# Designing a minibinder against a Carboxydocella hydrogenase maturation protease

The binder covered a surface of the Carboxydocella hydrogenase maturation protease where a helix bearing acidic and aromatic side chains ran beside a strand and its flanking loops. All structures and binding changes described here came from computer predictions rather than laboratory measurements.

Target sequence: MAKPVVLGLGNPLYRDEGIGIHLLQRLRQSGLASQIKLVDGGTGGLSLLPVIETAAQLLIIDAVNWDKPPGTVGLFSYEQLIQLARPRLSPHQVALADLLALACWRGKLPPDLVLLGIQPADIRPGLELSPQVKAAIPVALEQVYDIIAFYFGAGWHC

Starting binder, 76 residues: SLEEKAELYKELRREVLKLMREGKVKPGEPFEGPASIAAAMAENAPGALSEEELEKELDGYIEELKKIIEENKKLQ

A model of the two together, with the target as the first chain:
Amino acid sequence: MAKPVVLGLGNPLYRDEGIGIHLLQRLRQSGLASQIKLVDGGTGGLSLLPVIETAAQLLIIDAVNWDKPPGTVGLFSYEQLIQLARPRLSPHQVALADLLALACWRGKLPPDLVLLGIQPADIRPGLELSPQVKAAIPVALEQVYDIIAFYFGAGWHC
Amino acid sequence: SLEEKAELYKELRREVLKLMREGKVKPGEPFEGPASIAAAMAENAPGALSEEELEKELDGYIEELKKIIEENKKLQ
């Protein structure tokens, strides 16, 4: 069976905008690494469409602004993601939403698709995550594990 | 204790994820985790909540998850 795909998005040169990439690097060094396909999507573009359309199970990790306290971790369905207020989205999140809508229109949206969003505190230039987003890393990693184990595949319990 | 509530929250979250997989639950809002737990783990971070405040926030999430699970069982 095809492995779940975990797609990390963001720009690590802009502090919390890099959380998706930072989590990807943590996952590469974890016990999950052999069970998932890790994709560094950067800030995206049309080159992500084949990744999206060929995945059976897709988890996207990115910074998402939905007016919650910084460090809040949320799980979004495709429908919830496209309902987010556009003025609050970064350019790469607008591009992602458009790509997902295109995949959906083409009938190729993955049947098992979730976005793990982390509310940023600080997206200025810089390499370090804010304290709030850094503190969210263990919580976010546990949710990745839970999504893979309990949402994507029951066979992992055996 | 805070640890016990965090563990209960995690268990309830896993149950809701299974229900979502089975198509039995489709939450109307994003499925949120508590930012306050993240803040507690970085106790030097600005705006960190007290243990008591964190427990209250977890109580809210636990109650919402229990409600989702219970309502699904009654609709069977």

At the start, the binder's first helix lay against target Gln143, Asp146, Phe150 and Tyr151. The following loop made backbone hydrogen bonds with target Val73 and Leu75, and the second helix reached target Pro69 and Ala135. Each step applied swaps to the best binder so far, called the reference, and was judged against it.

## Step 1: A38T

With A38T, binding was expected to stay about level with the reference. Ala38, in the binder's second helix, had rested on target Ala135 and Ala136, whereas threonine only grazed target Ala135 and Val139. Its extra methyl and hydroxyl apparently found little to do, and the swap was dropped.

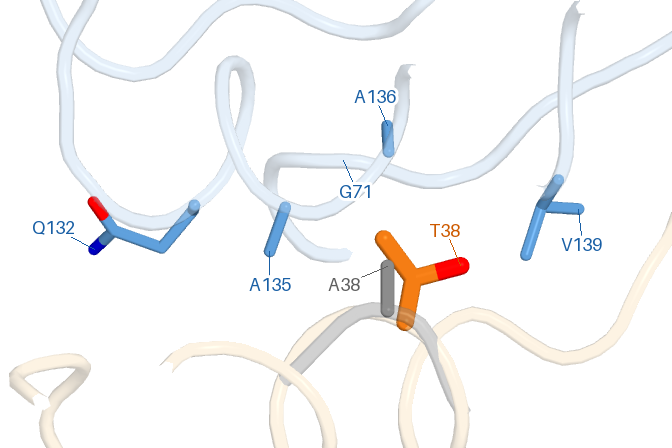
A38T near target Ala135, Ala136 and Val139, with the old side chain gray, the new one orange and target residues blue. Only one of the repeated predictions is pictured each time, with dashes for its possible hydrogen bonds; the text goes by what most predictions agree on, which may be fewer bonds.

## Step 2: P30W

Binding was evaluated for P30W, which was predicted to help. Pro30, in the binder's loop, had leaned on target Phe76, but tryptophan found no lasting partner. Binder Pro27 gained contact with target Ser77, while backbone hydrogen bonds to target Val73 and Leu75, and from binder Glu29 to target Gln80, disappeared. These contacts did not explain the gain. The variant became the reference.

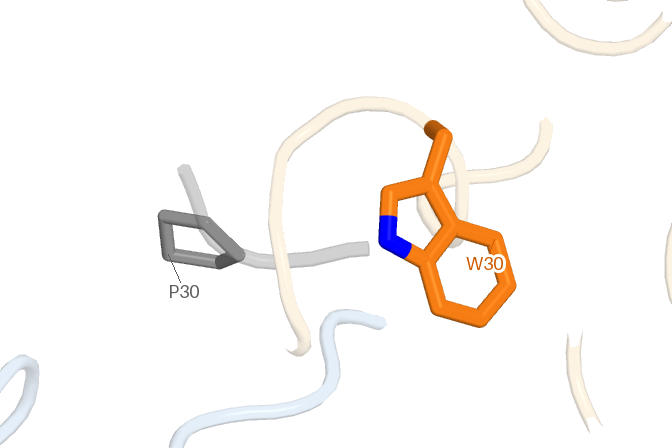
P30W, with the old binder laid onto the new pose and no target residue close enough to draw.

## Step 3: R21D/P27E

Under R21D/P27E, predicted binding was far worse, and the binder could not be placed reliably. In the binder, Arg21 had lain against target Tyr151, and Pro27 against target Leu75, Phe76 and Ser77. Short, acidic aspartate may have lacked arginine's reach, or glutamate may have loosened the loop. Neither swap was kept.

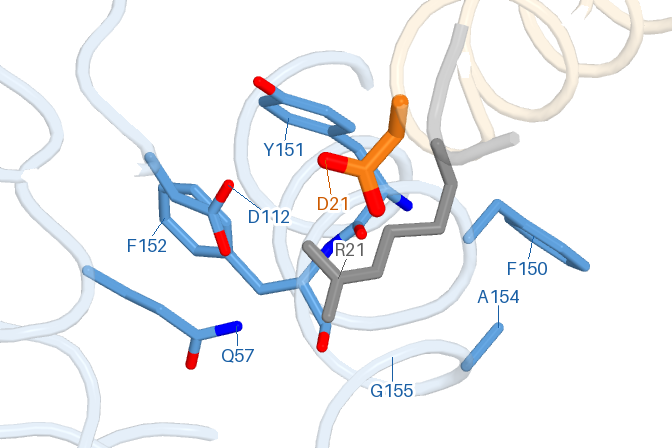
R21D near target Asp112 and Tyr151, with the variant laid onto the earlier design's pose.

## Step 4: F31H/P46V

Once F31H/P46V was considered, binding was expected to fall sharply. Binder Phe31 had nestled among target Gly74, Leu75, Leu116, Gln143 and Ile147, of which histidine retained only Leu75. Binder Pro46 had merely brushed target Gln132, and valine made no consistent contact. A smaller, polar ring in a largely hydrophobic site seemed the likelier cause. The pair was discarded.

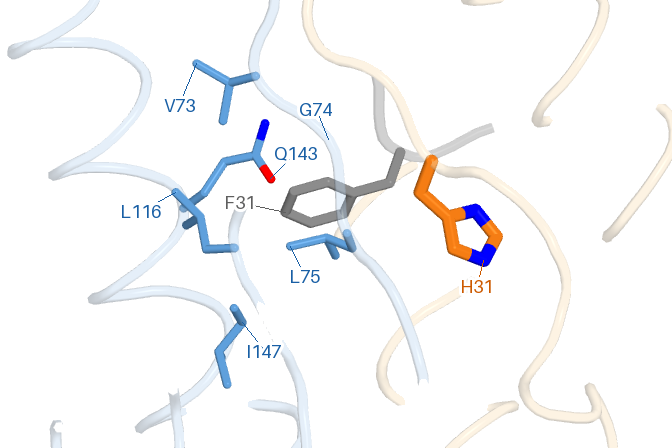
F31H among target Leu75, Leu116, Gln143 and Ile147.

## Step 5: R13L/E32D

Evaluation of R13L/E32D predicted severe harm to binding, with no dependable placement of the binder. Its Arg13 had formed a salt bridge with target Asp146, which leucine could not do. Its Glu32 had bonded to target Trp66 and Lys68, partners that the shorter aspartate might not reach. Either change could have mattered, and the reference stood.

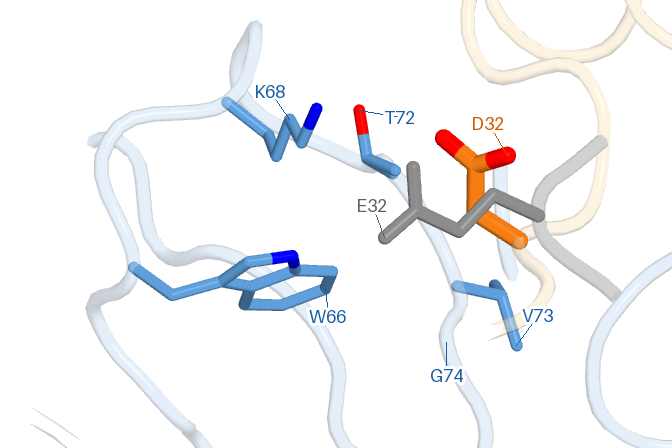
E32D near target Trp66, Lys68 and Thr72.

## Step 6: G33I/M41K

Under G33I/M41K, predicted binding was better. Binder Gly33 had scarcely met target Thr72; isoleucine settled against target Val139 and Gln143, and its backbone regained the hydrogen bond to target Val73. Binder Met41 had lacked a stable partner; lysine lay across target Val139 and formed a salt bridge with target Glu142. Binder Arg13 traded its bridge to target Asp146 for a hydrogen bond to target Gln143.

Both new side chains suited their surroundings, one adding hydrophobic surface and the other a complementary charge, so neither could take sole credit. Both entered the reference.

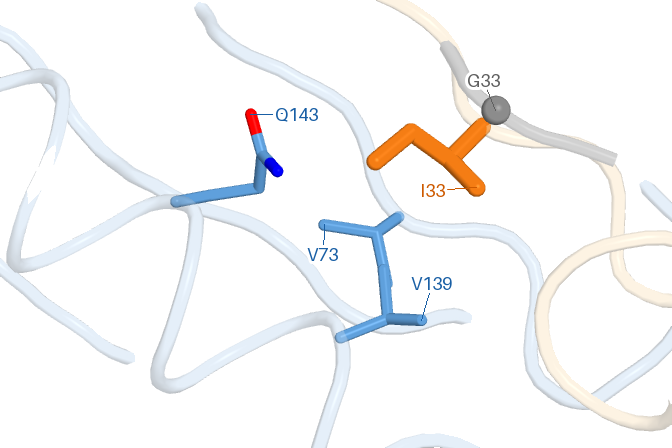
G33I beside target Val73, Val139 and Gln143.

## Step 7: W30P

With W30P, binding was expected to remain about level. Neither residue held onto the target, although binder Gly28 gained a backbone hydrogen bond to target Leu75. Reversing step 2 at little cost suggested that tryptophan's advantage depended on the surrounding sequence. The reference kept Trp30.

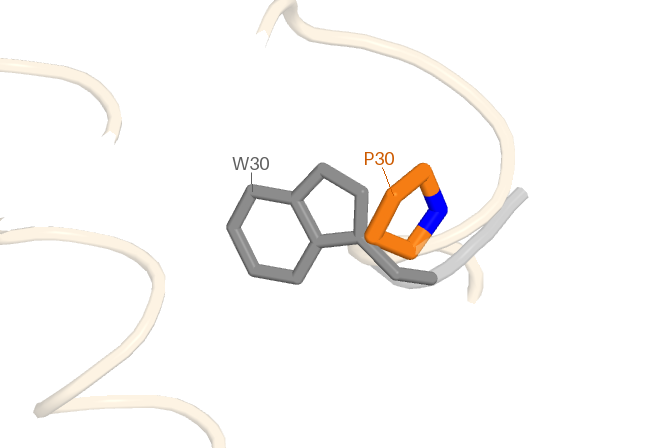
W30P, with no target residue close enough to draw.

## Step 8: M20V/P34S

M20V/P34S was predicted to hurt binding greatly and yielded no trustworthy arrangement of the complex. Met20, in the binder's first helix, had spanned target Leu75 and Tyr151, while binder Pro34 had only skimmed target Thr72. Valine may have been too short, or serine may have removed a useful backbone constraint. Both were rejected.

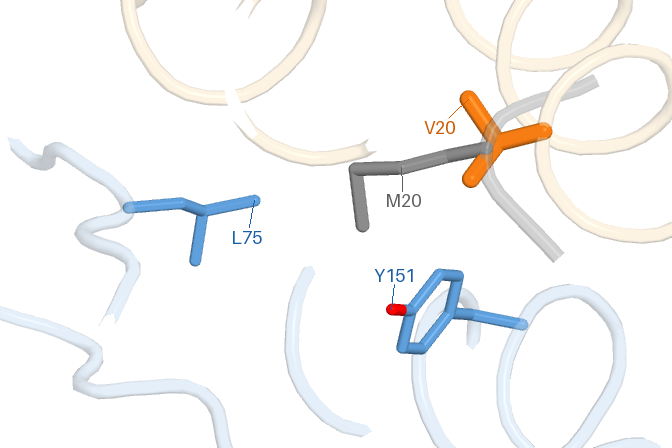
M20V beside target Leu75 and Tyr151.

## Step 9: G28S

Under G28S, predicted binding was worse. Glycine and serine at this binder loop position both made only faint contact with target Gln80, but binder Met20 lost its hold on target Leu75. Glycine permits backbone angles that other residues resist, so serine may have strained the loop. Gly28 stayed.

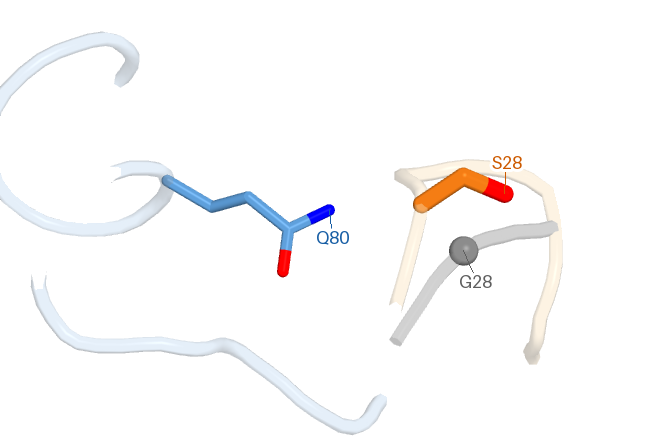
G28S near target Gln80.

## Step 10: R21K

Once R21K was considered, binding was expected to decrease. Lysine kept the binder's contact with target Tyr151 and even added a salt bridge to target Asp112, so the contacts alone did not explain the decline. Arginine's flat guanidinium group may have suited the aromatic ring better. Arg21 was retained.

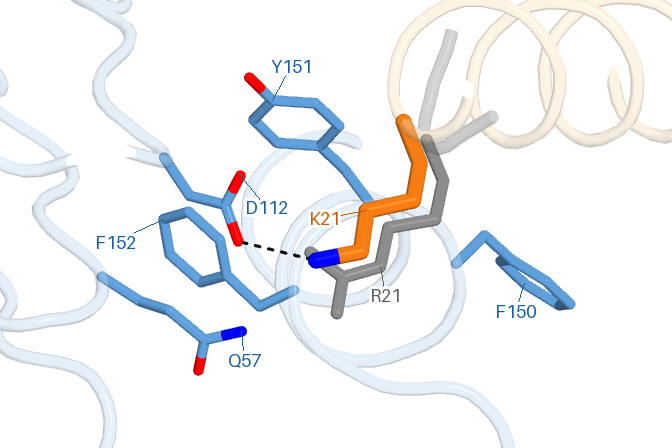
R21K near target Asp112 and Tyr151.

## Step 11: P27L/A38N

Binding was evaluated for P27L/A38N, which was predicted to hurt it badly. Binder Leu27 kept proline's packing partners and added target Val114, but lost the backbone hydrogen bond to target Gln80. Binder Asn38 gained a hydrogen bond to the backbone of target Gly71, while binder Met20 left target Leu75. Losing proline's rigidity may have outweighed the additions, though asparagine could also have contributed. The pair was dropped.

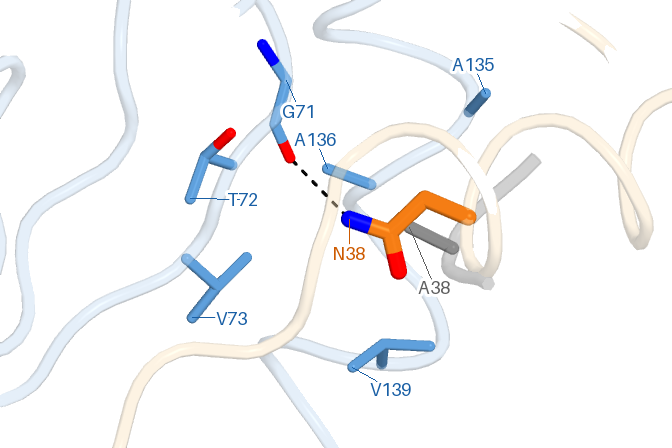
A38N near target Gly71, Ala136 and Val139.

## Step 12: R14Q/K18R

Under R14Q/K18R, computed binding was worse. Both swaps lay in the binder's first helix and preserved contact with target Phe150. Neutral Gln14, however, offered target Asp146 a hydrogen bond in place of arginine's salt bridge. The missing charge was a plausible cause, although the two swaps were not separated. The reference was unchanged.

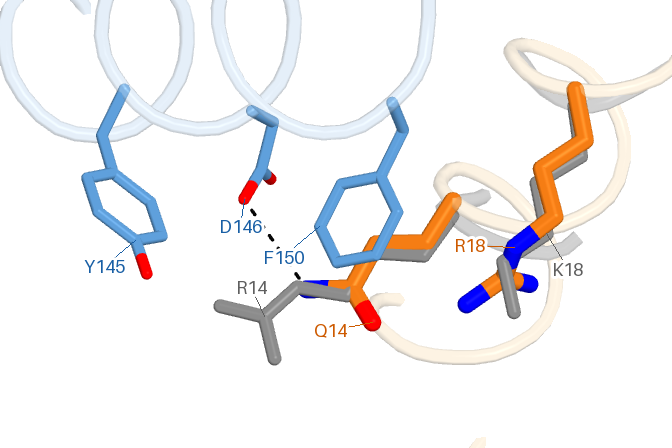
R14Q and K18R near target Tyr145, Asp146 and Phe150.

## Step 13: L17F/A35M

With L17F/A35M, binding was expected to drop steeply. Binder Leu17 had touched target Asp146 and Phe150, and phenylalanine also reached target Leu75, Ile147 and Tyr151. However, the binder shifted, and Met35 lost alanine's seat on target Pro69 and Gly71. The added bulk may have displaced the binder from a snug fit. Neither swap was adopted.

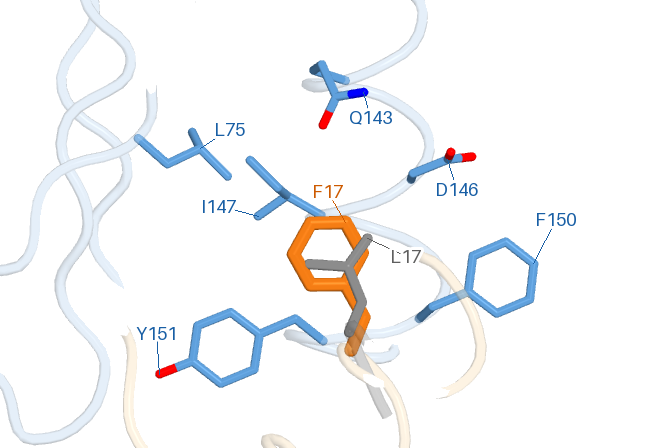
L17F among target Leu75, Ile147, Phe150 and Tyr151.

## Step 14: F31L/E32K

F31L/E32K was predicted to damage binding heavily, leaving the binder's position uncertain. Leucine removed the ring of binder Phe31 from its hydrophobic site, and lysine put a positive charge where binder Glu32 had paired with target Lys68. Poorer filling, repulsion or both could have been responsible. The variant was set aside.

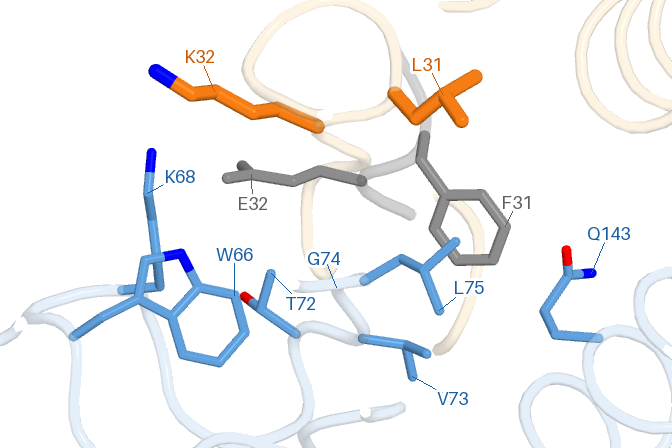
F31L and E32K near target Lys68 and Leu75, with the variant laid onto the earlier design's pose.

## Step 15: R14N

Under R14N, predicted binding was far worse. Asparagine still touched target Asp146 and Phe150, but the salt bridge was gone, and new contacts elsewhere did not compensate. This lone swap suggested that binder position 14 needed a long, charged side chain. It also fitted the milder decline in step 12, where glutamine had kept a hydrogen bond. Arg14 remained.

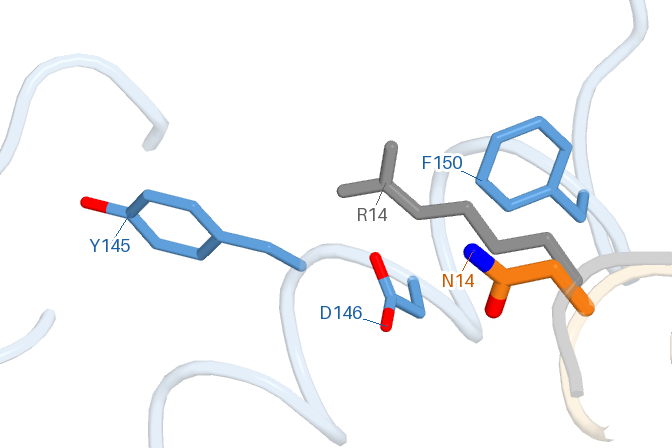
R14N beside target Asp146 and Phe150.

## Step 16: L17F/A35L

Once L17F/A35L was considered, binding was expected to decrease greatly. Binder Phe17 made the same broad contacts as in step 13, and the binder again moved. Its Leu35 met target Val139 instead of Pro69 and Gly71, and its Lys41 lost the salt bridge to target Glu142. Crowding again seemed likely, but could not be assigned to either position. The pair was rejected.

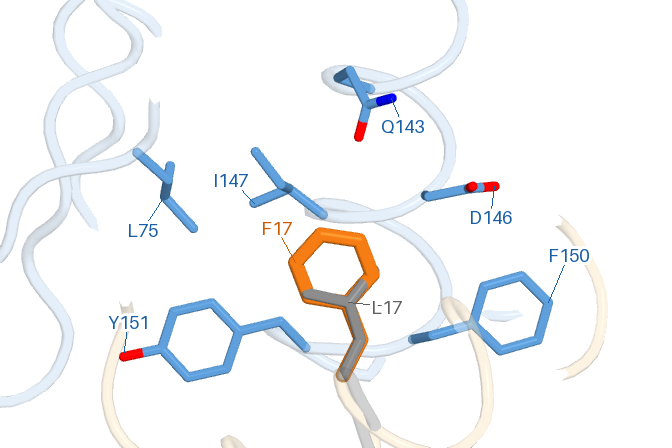
L17F near target Leu75, Asp146, Phe150 and Tyr151.

## Step 17: R14K/L17Q

Evaluation of R14K/L17Q predicted a large loss of binding. Binder Lys14 kept its charge but had no persistent partner, while binder Gln17 hydrogen-bonded to target Asp146 and gave up target Phe150. The binder shifted so that its Arg21 took over the bridge to target Asp146. Charge alone apparently could not hold the helix in place, at least without Leu17. The reference stood.

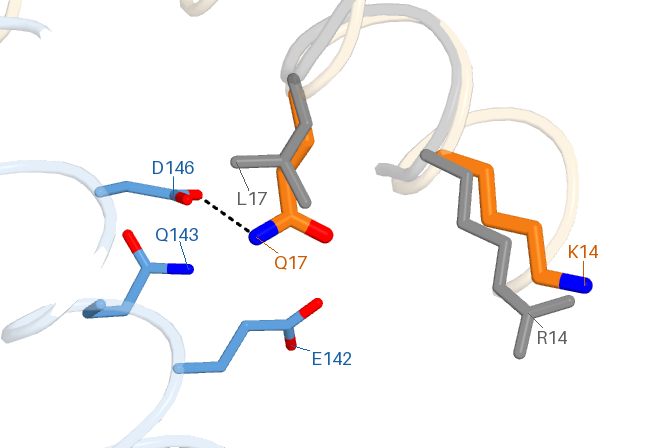
R14K and L17Q near target Glu142, Gln143 and Asp146, with the old binder laid onto the new pose.

## Step 18: E32I/A39K

Under E32I/A39K, predicted binding was worse. Binder Ile32 lost glutamate's bonds to target Trp66 and Lys68 and only brushed its neighbours, although binder Glu29 picked up the salt bridge. Binder Lys39, like alanine, hardly reached target Ala135. A nonpolar side chain may have suited position 32 poorly, but lysine's share was unknown. Neither was kept.

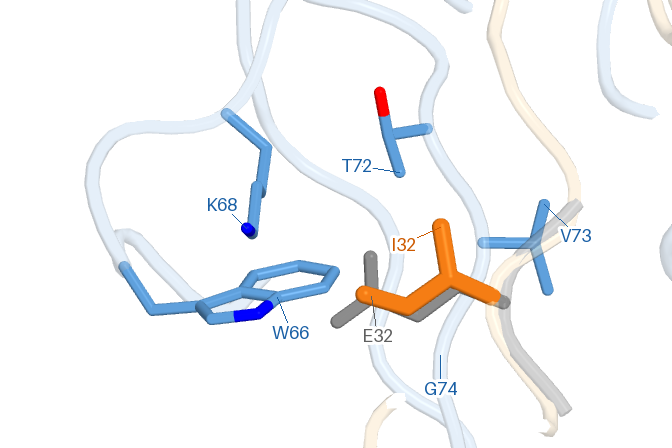
E32I near target Trp66, Lys68 and Thr72.

## Step 19: E32N/A38T

With E32N/A38T, binding was expected to increase. Binder Asn32 left target Trp66 and Lys68 to rest on target Thr72, and binder Glu29 supplied the bridge to that lysine. Binder Thr38 kept alanine's contacts with target Ala136 and Val139 while adding a hydrogen bond to the backbone of target Gly71. Threonine had made little difference in step 1, so the gain could have come from asparagine, the pairing or the intervening swaps' effect on the site. Both were carried forward.

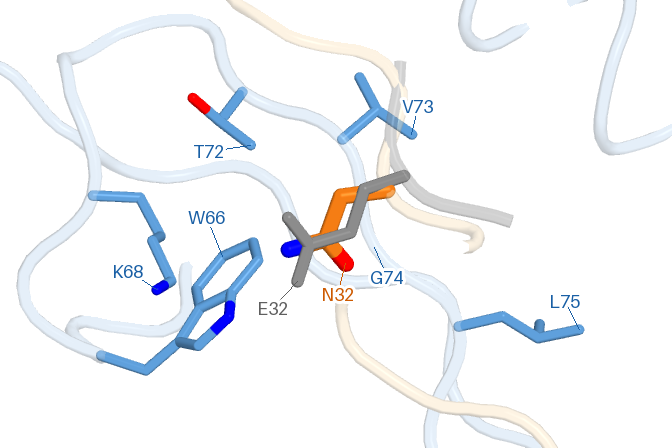
E32N near target Trp66, Lys68 and Thr72.

## The resulting design

The best design carried P30W/E32N/G33I/A38T/M41K. It was predicted to bind far better than the starting binder, and its interface was modelled with confidence.

Final sequence: SLEEKAELYKELRREVLKLMREGKVKPGEWFNIPASITAAKAENAPGALSEEELEKELDGYIEELKKIIEENKKLQ

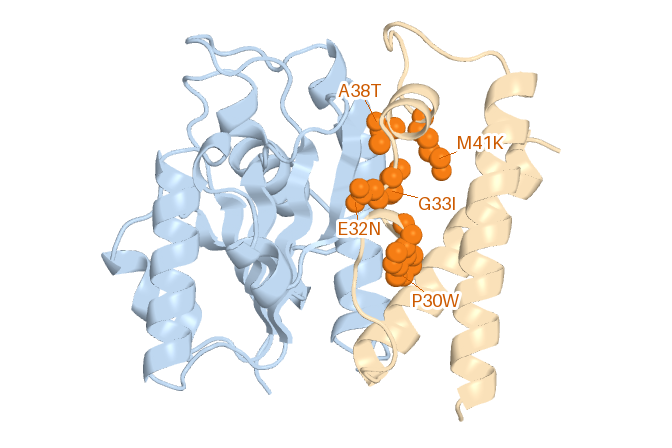
The final complex, with the target pale blue, the binder pale orange and side chains that differed from the start as orange spheres.

## What the target wanted from a binder

In the binder's first helix, the predictions favored arginine at position 14, against target Asp146 and Phe150, and at position 21, against target Tyr151. Single swaps supported both. Between them, Leu17 and Met20 provided hydrophobic packing, and Arg13 hydrogen-bonded to target Gln143, though these were changed only in pairs.

In the binder's loop, the predictions favored keeping Pro27 and Gly28, probably for shape, and aromatic Phe31 against target Leu75. The best design placed hydrophobic Ile33 on target Val139, with its backbone bonded to target Val73, and neutral, polar Asn32 on target Thr72, leaving acidic Glu29 to meet target Lys68. Trp30 appeared dispensable.

In the binder's second helix, the favored arrangement had small Ala35 against target Pro69 and Gly71, Thr38 bonded to that glycine's backbone, and positive Lys41 opposite target Glu142.

The predictions argued against replacing Arg14, Arg21 or Gly28, enlarging positions 17 and 35 together, and, less directly, shrinking Met20 or Phe31. Extra contacts were a poor guide when they came with a shifted binder or a loss of existing packing.